Interviewer: The target is Ragulator complex protein LAMTOR5 from Percomorphaceae: MESTLEQHLDDTMKKPAVVGVLCTDQQGHNLGCRGSLTDEHGGVVSVLAKQAAALVKDPTDTPTVCLESESGNILVRSHGTITVAVHKIAS

The starting antibody Fv, numbered sequentially along each chain, is: VH: EVQLVESGAEVKKPGSSVKVSCKASGGSFRSYAYSWVRQAPGQGLEWMGRIISFYDFIRYAQKFQGRVTITADESTSTAYMELSSLRSEDTAVYYCARDSLSKGGLYMAYWGQGTTVTVSS VL: QSALTQPASVSGSLGQSVTISCTGTSSDVEDLHGLSWYQQHPGKAPNLMIYDTNRASGVSNRFSGSKSGNTASLTISGLQAEDEADYYCSSLYEGIKSVFGGGTKLTVL

Folding the sequences together gives this model.
Amino acid sequence: MESTLEQHLDDTMKKPAVVGVLCTDQQGHNLGCRGSLTDEHGGVVSVLAKQAAALVKDPTDTPTVCLESESGNILVRSHGTITVAVHKIAS
Amino acid sequence: EVQLVESGAEVKKPGSSVKVSCKASGGSFRSYAYSWVRQAPGQGLEWMGRIISFYDFIRYAQKFQGRVTITADESTSTAYMELSSLRSEDTAVYYCARDSLSKGGLYMAYWGQGTTVTVSS
Amino acid sequence: QSALTQPASVSGSLGQSVTISCTGTSSDVEDLHGLSWYQQHPGKAPNLMIYDTNRASGVSNRFSGSKSGNTASLTISGLQAEDEADYYCSSLYEGIKSVFGGGTKLTVL
């Protein structure tokens, strides 16, 4: 249901220091986004999550990718068939 | 090394608008966030809004929503705050601040000298 | 009316210590994310003193910050005349918005 995903995106944007959120399917198609993360990031986000999973030996373990920079952190994690990226300006 | 230089004092009539500029130097303008904070005479600090210039991402305090517009021009390293429909209670010193990004939050680490805006008939 | 509550004034004698409190009074600020402390002398712009519980660059080690639950504290030891100023806490709320406490006037006796 699109309204449930849209509510989750809005709730995520209210968390402290969050400036962007993006959800993609397994192929990187944009399922919904807000703020600093847009359609342009879908492919890269899904590829990062897929490559990170290849580094984890336990296939039931889902890694989180943390991209740290002076402009904040982007956290990427897969949840089943959906990949979620969250951009936080601080911590 | 970081310097924020604000535009000069303004005297305005009720119902008009004011646009204050804040020129930043000493770092990459696009990598930072900028806040606007005001202080009425004898009063405390009041946060008005923030722009993260790299993402063109803007949030305003609810009190000013609909009257304030914050923008940034990367080519001139300048942030702007425009306040419309001015009233006498908008008389204040208006500060710009550059937010420093660090673990735990956004911190107003560098401040301009302040711009006095006086609203009178 | 600020979501961050500070005492209106505190005082202390030269060489003593004082503590200024800042309490988050609503669910939006009670976790004190992005907590910071600012000092403002009359006619001057504010200066960042503490970010979270860390001293900003160039700030004397006489200034220290702490937080516990919904309350933050700024402690100034070895009070000096130039510490007489207004002090504000600030916190993040609702994404990247900030709010200031009402401010505390420190008088050095």

Designer: All structures and binding changes here are computed predictions, not measurements.

Interviewer: What does VH Leu101 to Pro do in CDR-H3?

Designer: It ranks worse than the start, so Leu stays. The leucine rests against target Ile89, a hydrophobic pairing, whereas the proline mutant cannot be placed reliably on the target.

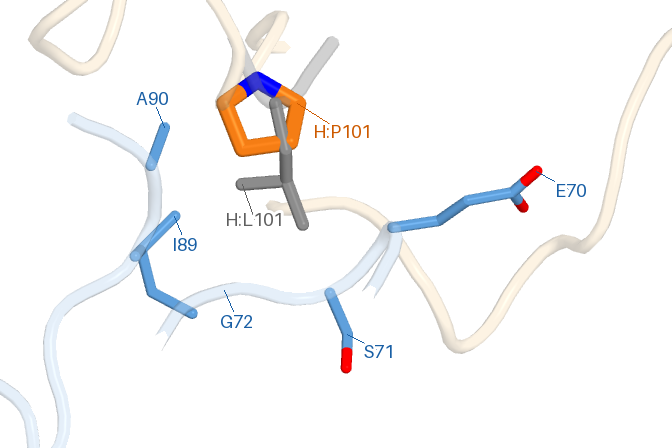
VH Leu101 to Pro near target Ile89 and Ala90, with the old side chain gray, the new one orange and target residues blue. The close-ups each come from a single predicted structure, whose polar contacts are dashed; the text counts only contacts that most of the models share.

Interviewer: And VL Tyr93 to Ala, in CDR-L3?

Designer: That ranks better and becomes the best design so far. The tyrosine has no consistent target contact. Alanine grazes target Lys14 and Pro16, and neighbouring VL Glu94 now packs against that lysine. Removing the ring may let the loop settle closer.

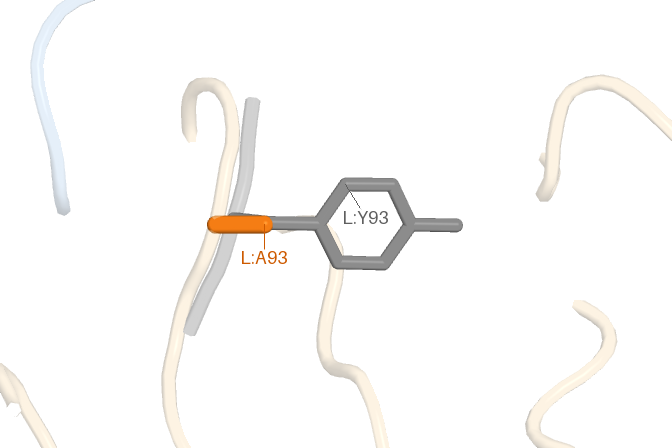
VL Tyr93 to Ala, with no target residue near enough to draw.

Interviewer: What about VH Phe54 to Arg, in CDR-H2?

Designer: It is expected to help, and it is kept. Phenylalanine finds no steady partner, while arginine just reaches target Ser71. A flexible polar side chain may suit this loop better, though so faint a contact is thin evidence.

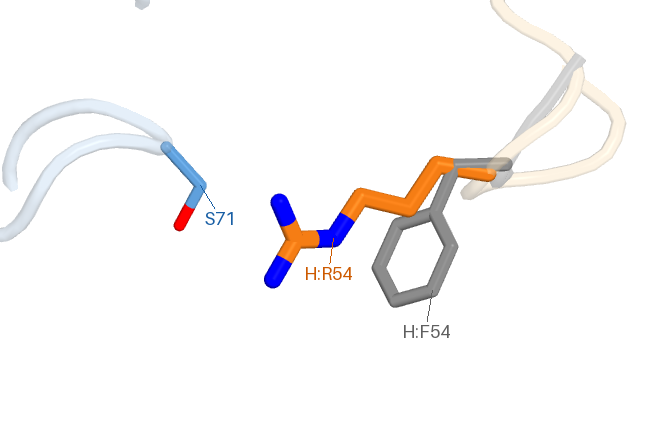
VH Phe54 to Arg beside target Ser71.

Interviewer: Suppose VH Leu101 to Tyr comes with VL His33 to Pro and VL Ile96 to Ala.

Designer: The mutant ranks far worse than the best design so far and is dropped. The original residues lie against target Ile89, Pro16 and Ala17, respectively. With all three replaced there is no dependable pose, and no single mutation can be blamed.

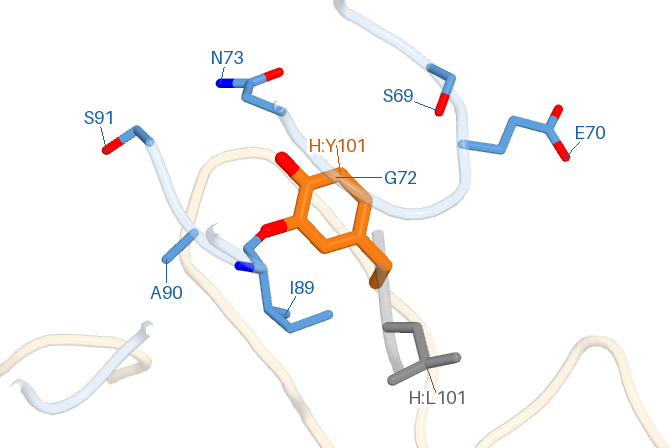
VH Leu101 to Tyr near target Glu70, Ile89 and Ala90.

Interviewer: How about VH Leu101 to Pro, VH Gly104 to Asp and VL His33 to Pro?

Designer: Together they rank better, giving a new best design so far. VH residue 101 trades target Ile89 for Ala90 and Ser91, at the chain's end. VH Asp104 brushes target Pro16, Ala17 and Ala90, where glycine had no steady contact, and VL Pro33 in CDR-L1 keeps the histidine's packing on target Pro16. VH Ser102 also gains a backbone-to-backbone hydrogen bond with target Ser91, and VL Leu92 meets target Pro16.

Proline may shape CDR-H3 for that bond. But VH Pro101 alone ranks worse in the starting design, so its value seems to depend on the surrounding mutations.

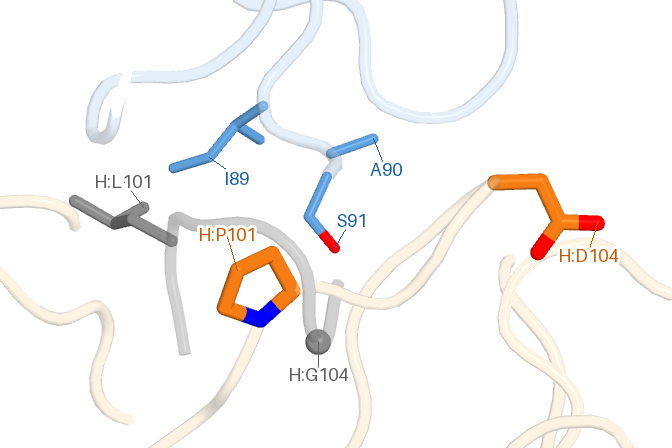
VH Leu101 to Pro and Gly104 to Asp near target Ile89, Ala90 and Ser91, with the old binder laid onto the new pose.

Interviewer: What follows from VH Tyr55 to Phe, VH Asp104 to Ser and VL Ile96 to Val?

Designer: The ranking is about the same, and none is adopted. VH Phe55 keeps the tyrosine's contacts with target Ser36 and His87 and adds Val19. VH Ser104 only skims target Ala17, which VL Val96 covers as isoleucine did. Hydrogen bonds appear from VH Arg54 to target Ser71 and from the VH Lys103 backbone to target Ser91, without a net gain.

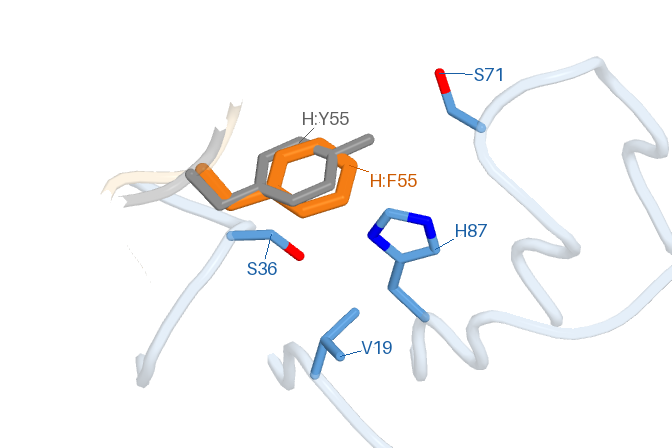
VH Tyr55 to Phe among target Val19, Ser36 and His87.

Interviewer: And VH Asp104 to Phe alone?

Designer: That is expected to hurt, so Asp stays. Its light contacts with target Pro16, Ala17 and Ala90 vanish, and the ring finds no lasting replacement. This spot may suit a small or polar residue better.

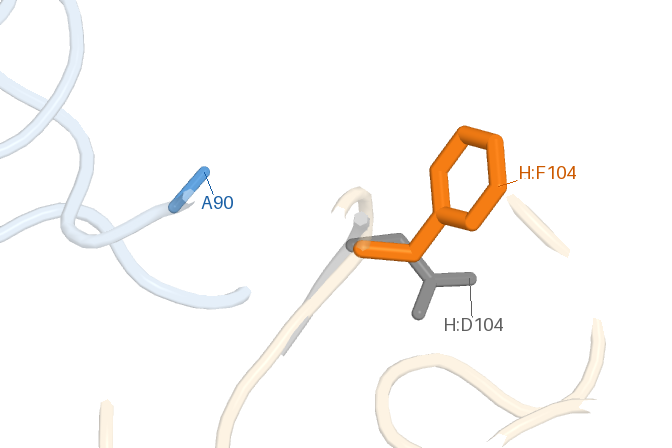
VH Asp104 to Phe near target Ala90.

Interviewer: What does VL Gly95 to Ala do?

Designer: It ranks far worse, and glycine remains. This CDR-L3 residue hydrogen-bonds, backbone to backbone, with target Lys14 and Ala17, and with alanine the binder has no convincing placement. Probably the methyl group crowds that close approach, or the loop needs a bend that glycine adopts more easily.

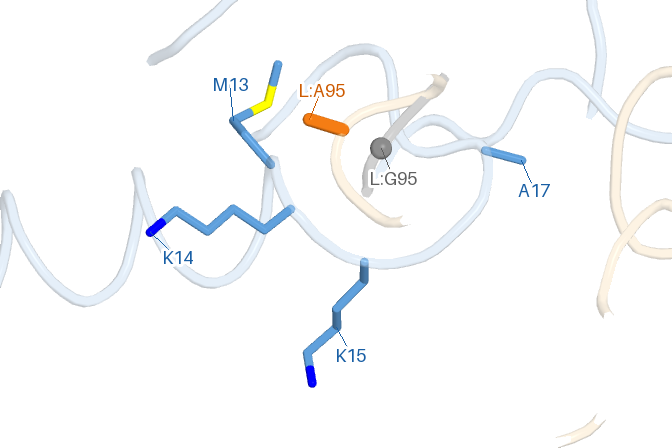
VL Gly95 to Ala near target Lys14 and Ala17, with the mutant laid onto the earlier design's pose.

Interviewer: Take VH Ile52 to Leu, VH Pro101 to Ser and VL Glu94 to Arg.

Designer: This combination ranks worse and is set aside. VH Leu52 keeps the isoleucine's contact with target Ile89 and adds Val19, but VH Ser101 lets go of target Ala90 and Ser91. The VH Ser102 bond and VL Leu92 packing disappear too. VL Arg94 puts a positive charge near target Lys14, where glutamate offered a negative one, so repulsion may contribute.

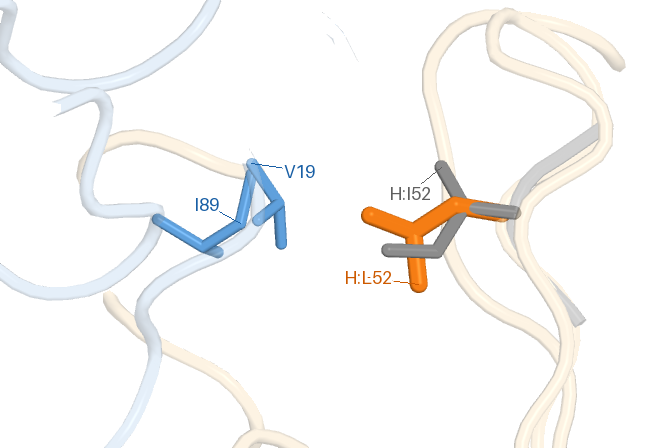
VH Ile52 to Leu beside target Val19 and Ile89.

Interviewer: What about Asp56 to Asn, Pro101 to Tyr and Asp104 to Ser, all in VH?

Designer: They are expected to hurt as a set and are not kept. VH residue 56 has no steady target contact in either form. VH Tyr101 leans on target Ile89 instead of Ala90 and Ser91, while VH Ser104 loses the aspartate's glancing contacts. That points tentatively to CDR-H3.

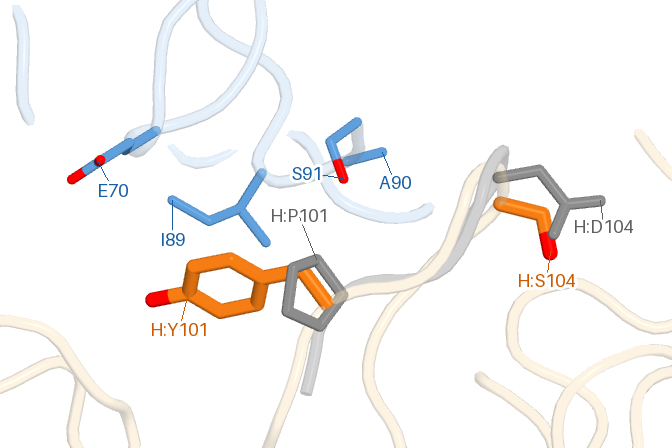
VH Pro101 to Tyr and Asp104 to Ser near target Ile89, Ala90 and Ser91.

Interviewer: And VH Ser102 to Asp with VL Glu94 to Leu and VL Gly95 to Asp?

Designer: That mutant ranks far worse and is discarded. The original residues supply backbone bonds to target Ser91, Lys14 and Ala17, plus packing against that lysine, and no trustworthy pose survives their replacement. Losing VL Gly95 could be enough, judging by the alanine mutant, but it is not isolated here.

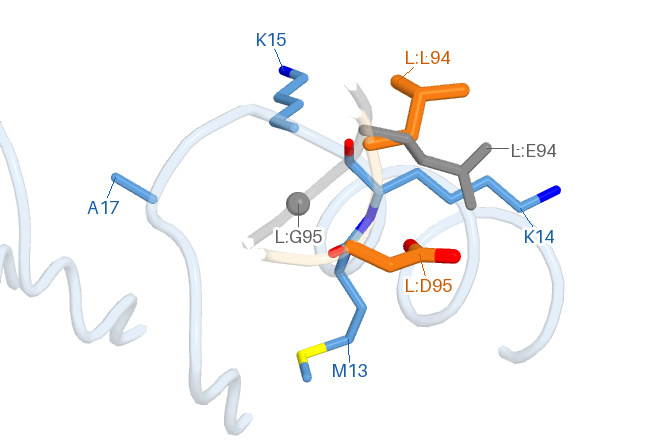
VL Gly95 to Asp and Glu94 to Leu near target Lys14, Lys15 and Ala17.

Interviewer: How do VH Tyr55 to Leu, VH Lys103 to His and VL Pro33 to Trp fare?

Designer: They are expected to hurt greatly, so the best design so far stands. Beforehand, VH Tyr55 sits against target Ser36 and His87, VH Lys103 grazes target Ala90 and Ser91, and VL Pro33 meets target Pro16. Losing the tyrosine ring or adding a bulky tryptophan could spoil the fit, but the new pose is too uncertain to tell.

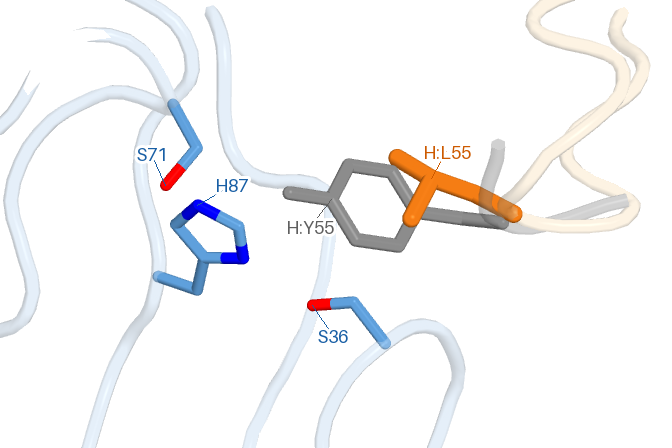
VH Tyr55 to Leu near target Ser36 and His87, with the mutant laid onto the earlier design's pose.

Interviewer: What about just VH Pro101 to Ile?

Designer: It ranks worse, and Pro stays. Isoleucine contacts target Ile89 rather than Ala90 and Ser91. The VH Lys103 backbone gains a bond to target Ser91, but VH Ser102 loses its own, and VL Leu92 leaves target Pro16. The loop seems to sit less favorably.

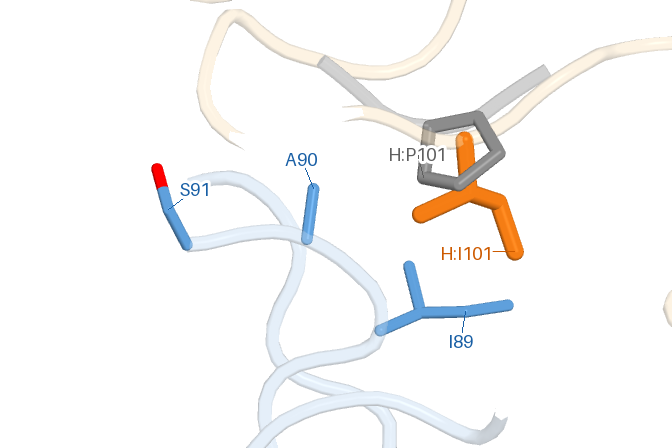
VH Pro101 to Ile beside target Ile89, Ala90 and Ser91.

Interviewer: Consider Phe57 to Tyr, Pro101 to Val and Lys103 to Ser in VH.

Designer: They rank far worse and are left out, though the contacts hardly explain it. VH Tyr57 in CDR-H2 covers target Met13, Val19 and Gly35 as phenylalanine does. VH Val101 retains target Ala90 and Ser91 and adds Ile89, and VH Ser103 keeps the lysine's faint contacts. A hydroxyl in a largely nonpolar patch is one possible cost.

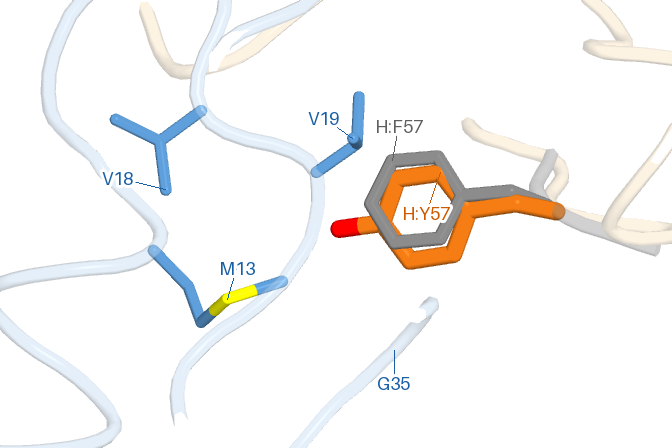
VH Phe57 to Tyr among target Met13, Val19 and Gly35.

Interviewer: And VH Phe57 to Asn by itself?

Designer: It is expected to hurt, so Phe is retained. Packing on target Met13, Val19 and Gly35 gives way to marginal contact with Met13, Val18 and Val19. A small polar amide probably cannot cover this hydrophobic surface as the ring does.

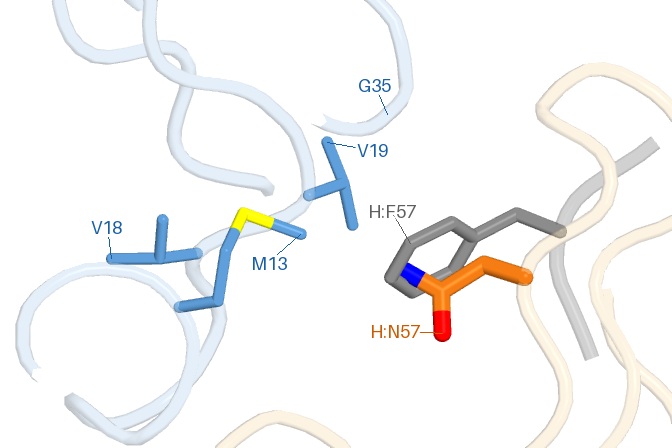
VH Phe57 to Asn near target Met13, Val18, Val19 and Gly35.

Interviewer: What does VH Pro101 to Tyr do alone?

Designer: It ranks worse and is not carried forward. Like isoleucine, tyrosine settles on target Ile89 and gives up Ala90 and Ser91, suggesting that this loop does better holding the chain's end.

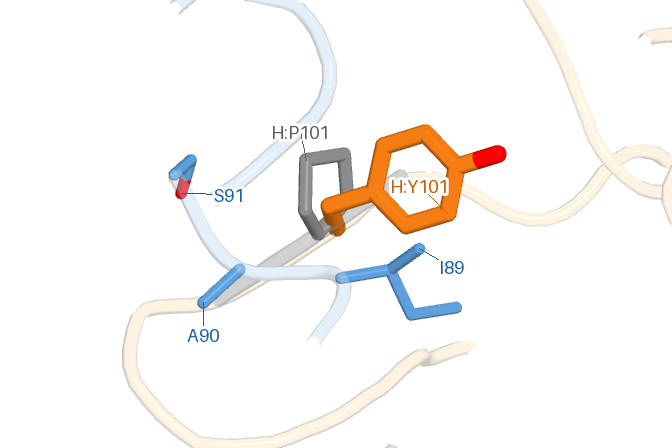
VH Pro101 to Tyr beside target Ile89, Ala90 and Ser91.

Interviewer: How about Tyr55 to Phe, Pro101 to Val and Asp104 to Ser in VH?

Designer: The mutant ranks about level, leaving the best design so far unchanged. VH Phe55 keeps target Ser36 and His87, VH Val101 keeps target Ala90 and Ser91, and both add Ile89. VH Ser104 loses the aspartate's light contacts. Valine seems tolerable here, which casts suspicion on VH Tyr57 or Ser103 in the earlier valine mutant.

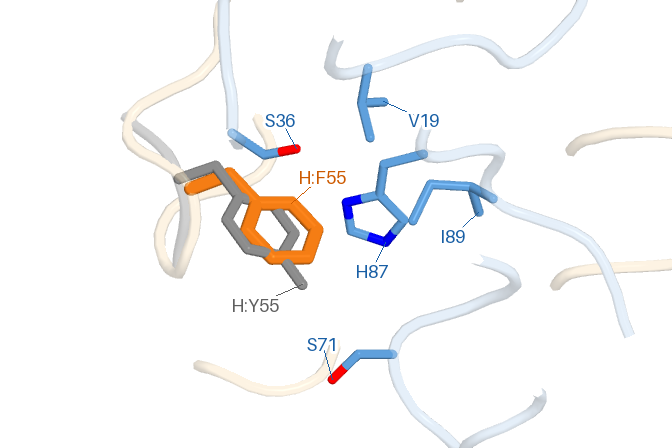
VH Tyr55 to Phe near target Ser36, His87 and Ile89.

Interviewer: Which design ranks best overall?

Designer: The one carrying VH Phe54 to Arg, Leu101 to Pro and Gly104 to Asp, with VL His33 to Pro and Tyr93 to Ala. It ranks far better than the start, and its interface is predicted with moderate confidence.

Its sequence is: VH: EVQLVESGAEVKKPGSSVKVSCKASGGSFRSYAYSWVRQAPGQGLEWMGRIISRYDFIRYAQKFQGRVTITADESTSTAYMELSSLRSEDTAVYYCARDSPSKDGLYMAYWGQGTTVTVSS VL: QSALTQPASVSGSLGQSVTISCTGTSSDVEDLPGLSWYQQHPGKAPNLMIYDTNRASGVSNRFSGSKSGNTASLTISGLQAEDEADYYCSSLAEGIKSVFGGGTKLTVL

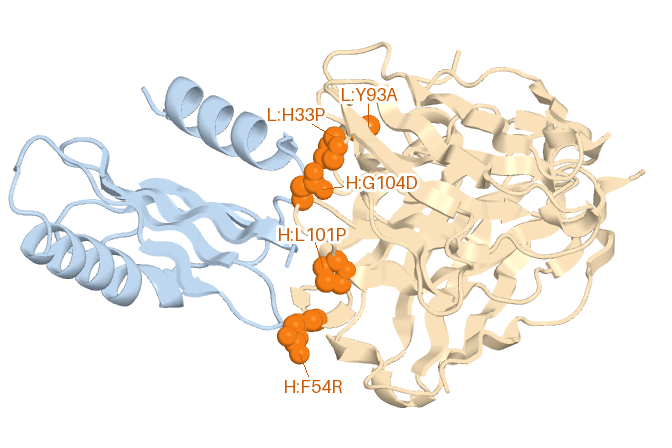
The whole final complex, with the target pale blue, the binder pale orange and side chains that differ from the start as orange spheres.

Interviewer: What does this target want from a binder?

Designer: Along target Lys14 to Ala17, the predictions favor a close backbone fit through VL Gly95, with a small residue at VL 93. VL Pro33, Leu92 and Ile96 supply nonpolar packing, and VL Glu94 complements the lysine.

On the hydrophobic surface, they favor VH Phe57 against target Met13, Val19 and Gly35, and an aromatic ring at VH 55 against target Ser36 and His87. Aliphatic VH Ile52 and Leu106 cover target Ile89, while Arg outranks Phe at VH 54. At the target's end, they favor a compact VH residue 101, proline in this setting or perhaps valine, with the VH Ser102 backbone bonded to target Ser91.

They argue against replacing VL Gly95, a small polar residue at VH 57, Ile or Tyr at VH 101, and Phe at VH 104. Less certainly, they disfavor a positive charge beside target Lys14.